A nanobody against 3-hydroxybutyrate dehydrogenase

The surface that the nanobody covered on 3-hydroxybutyrate dehydrogenase was made mostly of helices and loops, with nonpolar patches lying among polar and charged side chains. All structures and binding effects described here were inferred by computation, and none was observed in an experiment.

Target sequence: MVKDKVVFVTGAASGIGKQIAESFLKNGAKVMFSDINQEALNNTITELQKKGYDCMSVKCDVTKEEEINHAIDKTVEKYGRLDILINNAGLQHVSMIEDFPTDKFEFMIKIMLTAPFIATKKAFPIMKKQGFGRIINMASINGVIGFAGKAAYNSAKHGLIGLTKVAALEAADSGITVNALCPGYVDTPLVRGQFNDLSKTRNIPLENVLEEVLYPLVPQKRLLDVQEIADYAMFLASDNAKGITGQACLLDGGYTAQ

Starting nanobody sequence: QVQLVESGGGLVQAGGSLRLSCAASGSISGFEDVGWYRQAPGKQRELVAVIFDGGITYYADSVEGRSTISSDNAKNTVYLQLSSLKPEDTAVYYCNANMPLSPLLGRFYDYWGQGTQVTVSS

In silico complex, binder last:
Amino acid sequence: MVKDKVVFVTGAASGIGKQIAESFLKNGAKVMFSDINQEALNNTITELQKKGYDCMSVKCDVTKEEEINHAIDKTVEKYGRLDILINNAGLQHVSMIEDFPTDKFEFMIKIMLTAPFIATKKAFPIMKKQGFGRIINMASINGVIGFAGKAAYNSAKHGLIGLTKVAALEAADSGITVNALCPGYVDTPLVRGQFNDLSKTRNIPLENVLEEVLYPLVPQKRLLDVQEIADYAMFLASDNAKGITGQACLLDGGYTAQ
Amino acid sequence: QVQLVESGGGLVQAGGSLRLSCAASGSISGFEDVGWYRQAPGKQRELVAVIFDGGITYYADSVEGRSTISSDNAKNTVYLQLSSLKPEDTAVYYCNANMPLSPLLGRFYDYWGQGTQVTVSS
């Protein structure tokens, strides 16, 4: 689906971004991993290059336009093109609105909304000249529904779907698709740890915590596998998805259908 | 349940440096972010610097270029290095950690330390 495609991924040193980038490599893509954490990037890249994967890394603070531009330029310098842009960098702060620090709110918008805009702005001339491009904005179910306590995250992810629609319309005749991937709750070490901590704090079995907290919200009664997210991303990036553009592409176990 | 204890404050001359420490009684890897706030007499508390899970950092304009926030997960400690100190940096500095109480609820707990005084003489 993505053999020989050149991929640039932000927030790729860990978590979902790392898993997506690795899945693209395993399917024959060439991947530039980017993240602010240089040490984690180096560790990831060394191991993958030993396995023969065609990958590189670049440190990138996505709050800085010049670093985004530099990272994309390095990708084109190394691989001759940019086919797939994955805007994945993200972070969280949970607070009621009246207690939410304004500077944190603004910073989170910068990371999760302004940075994807800057990366799209940089990628568009390259992809338009190529006549091919795929932009995948990692949003969330919190880009289509609300969640108390997550004002900055929800605002950025809702705004990111708005950006997705505009970018898709502007690029519709250029062989470029722009989509927002909107996952529900994903099985990661962080999420597992939070359920385990809740189990310990409430002194009840983990299954009872899942039944009380997760199952009422998620009809499939499970966390998503990170590989499901990566598979959807690879499909959206493929030639077979050329008719999918400007969409909020949900993968949520039925969460938002109810 | 988690206690945060600040240390490293004190009296320093303008142009000097200090390193503030925030030691947590439990693991800091479970927090969304850990940060430093400060409050000068008669002023509102203001954000100084934050380190988020994953290592992304934020600095207020007033300290950008002369401060560094870092973490040592093995010691459950977050540090704020301040240099080129100015009299207007005089304040009580508070450590704050943001912890989600549930991955699926909008509930959280902010843990606050007791504060450490920084006084910068001209």

Residues were numbered sequentially along each chain, without an antibody numbering scheme. Each mutant was built from and compared with the parent, meaning the best design up to that point. All substitutions were in the binder.

The predicted affinity of the G30->R, G106->N mutant came out ahead of the starting design. In CDR1, G30 had made no steady contact, whereas arginine lay against the target's helical D197 and formed a salt bridge with it. In CDR3, G106 had only grazed target V94, F147 and A148, and asparagine settled against A148. Binder L101 and L105 also gained contacts with target L198 and V213, respectively. The charge pair and the added packing were both plausible contributors, but their shares could not be separated. This mutant became the parent.

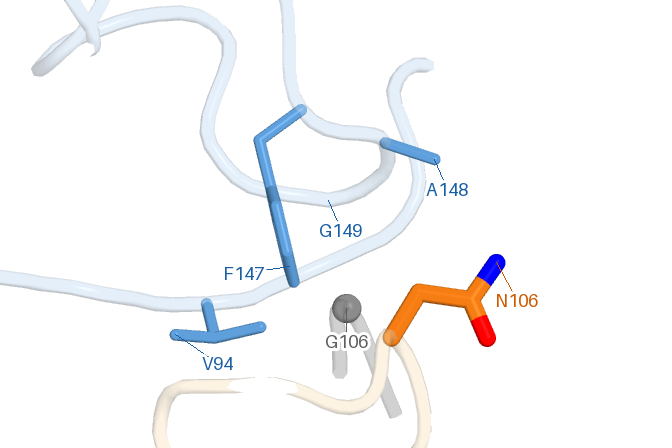
G106->N near target V94, F147, A148 and G149, with the old side chain in gray, the new one in orange and target residues in blue. Here and below, any dashes link polar atoms that lie close in one sampled model; a bond that most other predictions lack is treated as absent in the text.

With Y58->R and F108->A, the computed affinity was far lower than the parent's. Y58 in CDR2 had rested on target D103 and F107. Arginine kept only F107 and formed no salt bridge with the aspartate. F108 in CDR3 had covered the target loop at V94, S95 and M96, of which alanine reached only V94. Binder L47 and V50 also lost their packing on target K104. Two aromatic rings had gone at once, and either loss could have been responsible. The parent was kept.

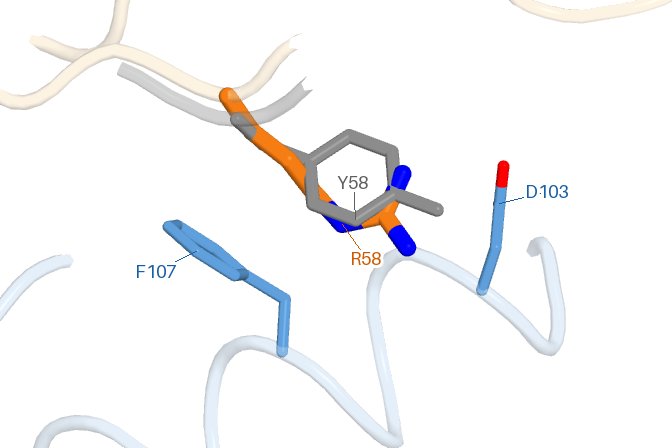
Y58->R beside target D103 and F107.

For G54->L with L105->Y, predicted binding deteriorated. G54 in CDR2 had brushed target S14, D35 and N37, and leucine merely brushed S14. In CDR3, tyrosine lay on target V213 just as L105 had, while binder L101 lost target L198. The extra bulk thus bought no new packing. Replacing glycine may also have restricted the CDR2 backbone, although the contacts did not establish a cause. Neither substitution was kept.

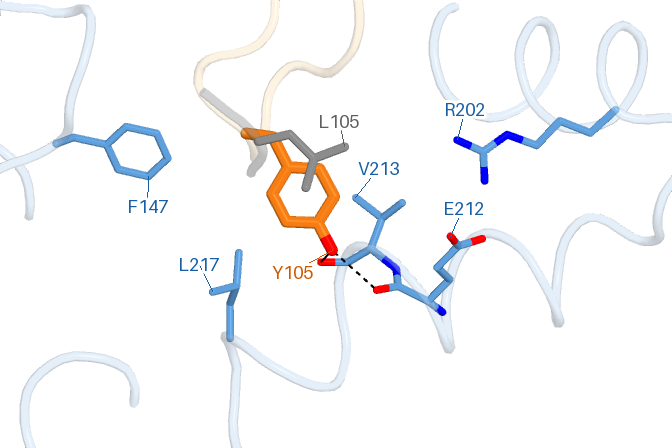
L105->Y among target F147, R202, E212, V213 and L217.

When D33->G was modeled, the complex was destabilized. D33 in CDR1 had made a hydrogen bond to target H93 and a salt bridge with target K104. Glycine made no steady contact, and new packing between the binder's framework Y37 and target P101 did not compensate. Because this was a single substitution, it pointed to the value of a carboxylate that could serve both the histidine and the lysine. D33 stayed.

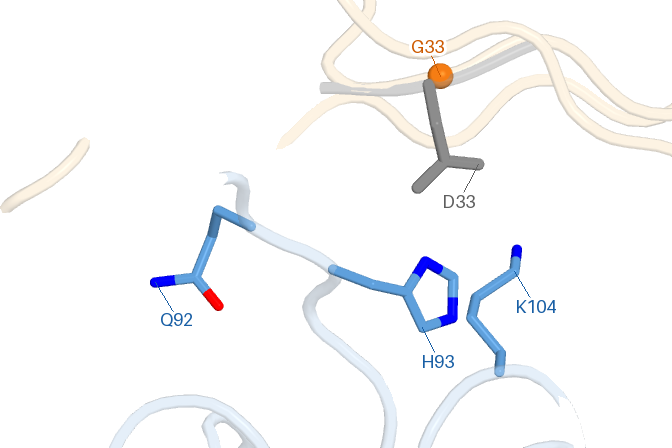
D33->G near target Q92, H93 and K104.

Set against the parent, the D33->Y, L104->Y mutant came out far behind in predicted affinity. It could not be placed on the target with confidence, so its contacts were unknown. In the parent, D33 had paired with target H93 and K104, while binder L104 in CDR3 had nestled among target Y185, F195, V213, L214 and L217. Losing the charge probably hurt, as it had seemed to with glycine, and a tyrosine may also have crowded the nonpolar patch. Both were discarded.

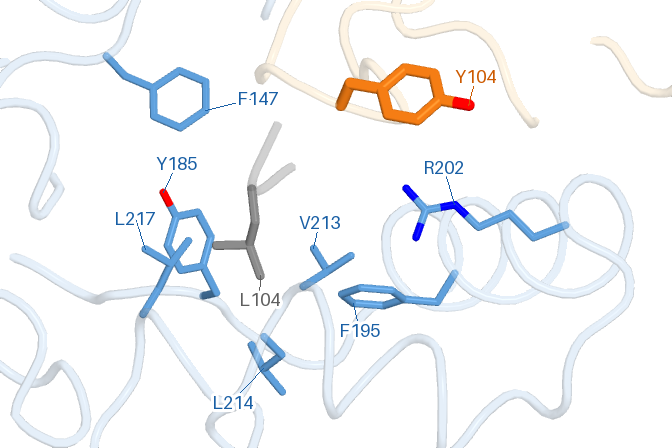
L104->Y, laid onto the parent's pose, among target F147, Y185, F195, V213, L214 and L217.

The E32->N, F108->L mutant appeared in the prediction to have higher affinity than the parent. Asparagine in CDR1 lay on target Q92 as glutamate had, and leucine touched the same V94, S95 and M96 as phenylalanine. The differences were elsewhere in CDR3. Binder P100 gained target Q194, L101 moved from target L198 to V94, L104 gained target E212, and P103 left target V191 and Q194. Resettling of this loop or removal of a negative charge may have helped, but the substituted residues' own contacts did not explain the gain. This mutant became the parent.

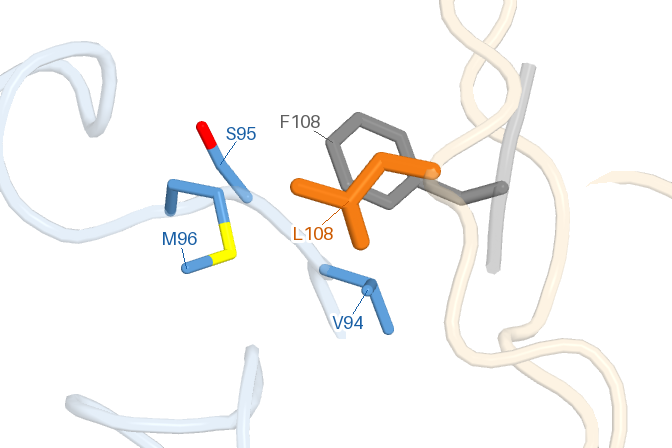
F108->L against target V94, S95 and M96.

With N32->L and L104->I, predicted binding held about steady. Leucine at 32 kept target Q92 and added V94, while isoleucine at 104 kept target V213 and lost E212. Nearby, binder P100 shifted from target Q194 to V94, L101 left V94, and P103 gained target F195. The contacts seemed to have been redistributed with no net benefit, and the parent was retained.

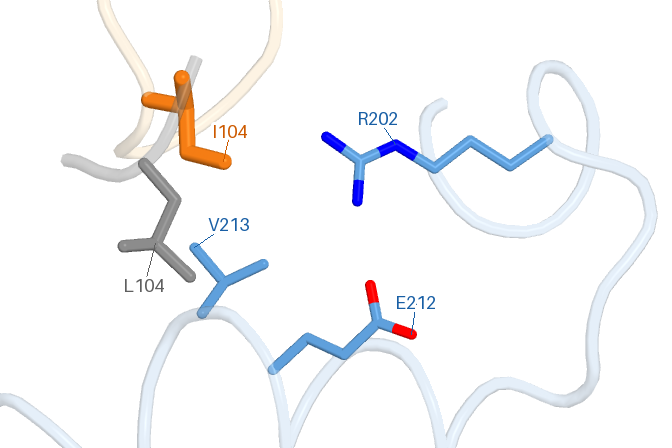
L104->I near target R202, E212 and V213.

Modeling R30->V with D53->Y left the stability of the complex essentially unchanged. Valine gave up the salt bridge to target D197, but packed on G193 and D197 and made a backbone hydrogen bond to target Q194. In CDR2, tyrosine rested on target L190 as D53 had. The salt bridge therefore looked replaceable, at least in this pairing, perhaps because close packing on the helix offset its loss. Neither substitution was carried forward.

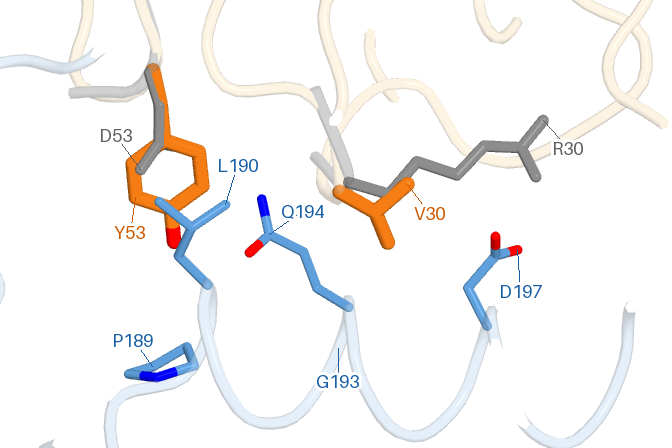
R30->V and D53->Y along target P189, L190, G193, Q194 and D197.

The computed affinity of the single L104->I mutant came out even with the parent. Isoleucine preserved leucine's contacts with target E212 and V213, and added both packing and a backbone hydrogen bond to R202. These additions brought no evident gain, which suggested that the two similarly sized side chains suited this spot about equally. Leucine stayed.

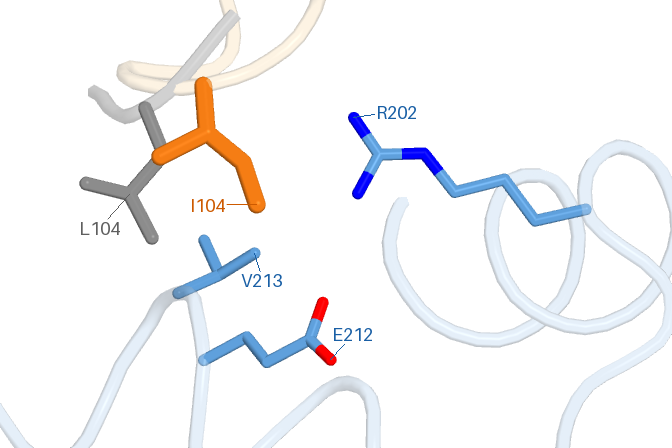
L104->I alone, beside target R202, E212 and V213.

For M99->V with P103->A, both in CDR3, the expected affinity was about the same as the parent's. M99 had only skimmed target V94 and D197, and valine skimmed V94 and Q194. Alanine kept proline's contact with target F147 but lost L217. Binder L101 traded target V94 for Q194 and F195, and L104 lost target E212. The loop apparently adjusted to the smaller side chains, and the parent remained in place.

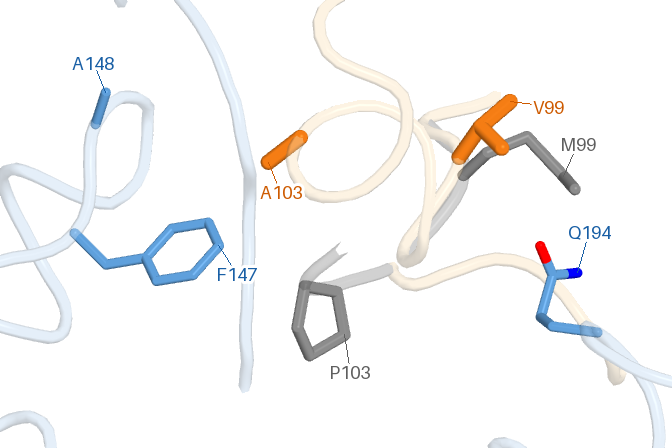
P103->A and M99->V, with the parent laid onto the new pose, near target F147, A148 and Q194.

Under L104->K and L105->F, modeled binding stayed level. The two leucines had been seated on the target, L104 on E212 and V213 and L105 on L198. Lysine only grazed E212, V213 and L217, forming no salt bridge, and phenylalanine only grazed R202, E212 and V213. That so much packing could loosen without a clear cost suggested that this part of CDR3 contributed little in this parent. The pair was not adopted.

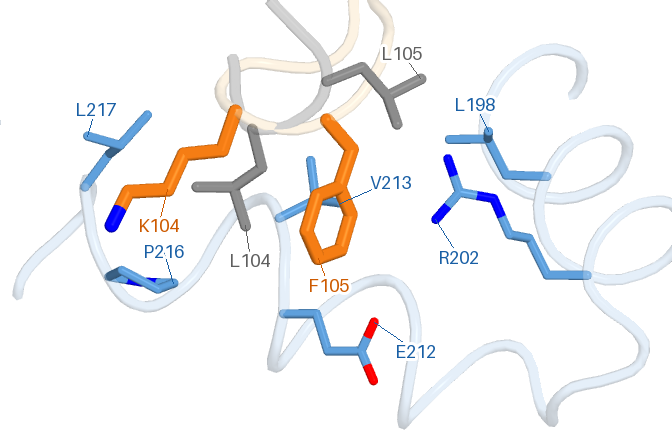
L104->K and L105->F near target L198, R202, E212, V213, P216 and L217.

When N98->Y was modeled, the complex became less stable. N98 in CDR3 had lain against target H93 and V94 and hydrogen-bonded to the V94 backbone. Tyrosine kept only H93, and the nanobody's pose shifted. Binder Y37 lost its hydrogen bond to target K104, and I56 lost target I111. New contacts, including a hydrogen bond from binder N32 to the target Q92 backbone, did not make up the difference. The ring was probably too large for a spot where a small amide could reach the backbone. N98 was kept.

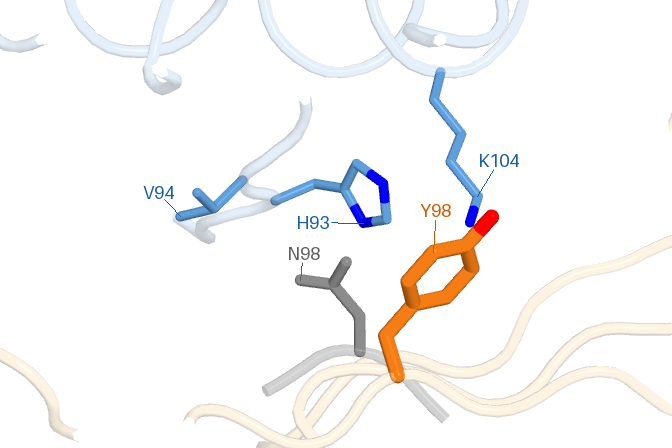
N98->Y beside target H93, V94 and K104.

The predicted affinity of the F52->M, P100->Y mutant fell far behind the parent, and no reliable pose emerged. F52 in CDR2 had packed on target L91 and F107, and P100 in CDR3 on target Q194. Flexible methionine may have been a poor replacement for a flat ring on that nonpolar patch, or tyrosine may have been too bulky beside the helix. Neither explanation could be checked, and both substitutions were dropped.

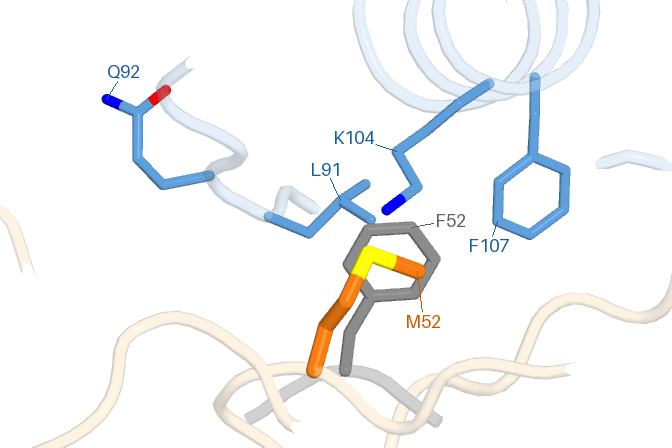
F52->M near target L91, Q92, K104 and F107.

With L108->I, the computed affinity seemed much the same as before. Leucine had touched target V94, S95 and M96, whereas isoleucine held no steady contact. Binder F52 gained target K104, as it had in several other level mutants. Packing at 108 therefore looked dispensable here, which hinted, without proving it, that Y58->R had been the costlier partner of F108->A. The parent was unchanged.

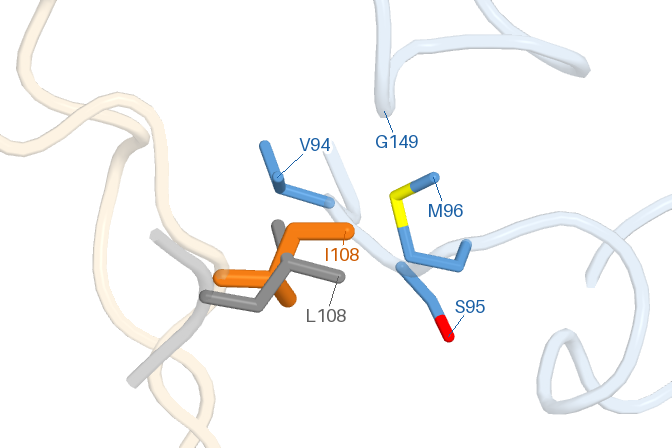
L108->I near target V94, S95, M96 and G149.

For P100->L, predicted binding improved over the parent. Proline had touched target Q194, and leucine kept that contact while extending to L198, one helical turn along. Binder N32 gained a hydrogen bond to Q194, M99 packed on the same glutamine, and F52 met target K104, although binder L104 lost target E212. The longer aliphatic side chain probably covered the helix better, and removing proline's backbone constraint may have helped its neighbors settle. The substitution was kept.

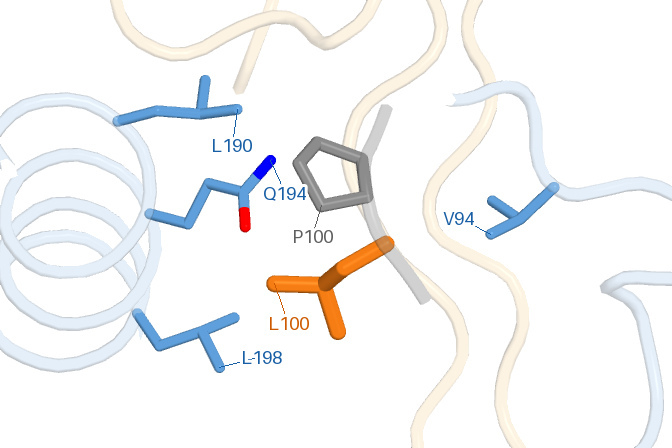
P100->L among target V94, L190, Q194 and L198.

That mutant was the best design overall, carrying G30->R, E32->N, P100->L, G106->N and F108->L. Its modeled interface was confident, and it was predicted to bind far better than the starting nanobody.

Final nanobody sequence: QVQLVESGGGLVQAGGSLRLSCAASGSISRFNDVGWYRQAPGKQRELVAVIFDGGITYYADSVEGRSTISSDNAKNTVYLQLSSLKPEDTAVYYCNANMLLSPLLNRLYDYWGQGTQVTVSS

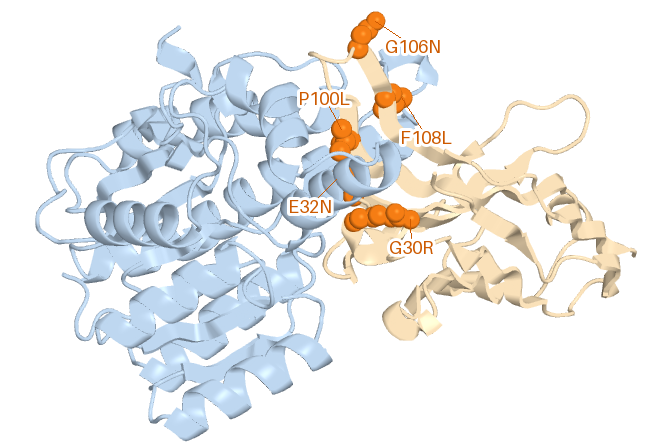
The whole final complex, with the target in pale blue, the binder in pale orange and side chains that differ from the start as orange spheres.

Taken together, the predictions favored a binder that met target H93 and K104 with an aspartate at 33, and the target V94 backbone with a small amide at 98. Binder Y37, L47 and V50 completed the surroundings of K104. The nonpolar patch at target L91, F107 and I111 was covered by binder F52, I56 and Y58, and keeping both rings looked prudent, although neither was tested alone. Along the target helix from G193 to L198, leucine at 100 was the one gain traced to a single substitution, supported in the final model by R30 on D197 and N32 on Q194. Binder positions 32, 104 and 108 tolerated some alternatives, and extra contacts there did not necessarily help. The predictions argued against removing the carboxylate at 33 or placing a bulky ring at 98. Less firmly, because they came in pairs, they also disfavored methionine at 52, leucine at 54, arginine at 58, alanine at 108, and tyrosine at 100, 104 or 105.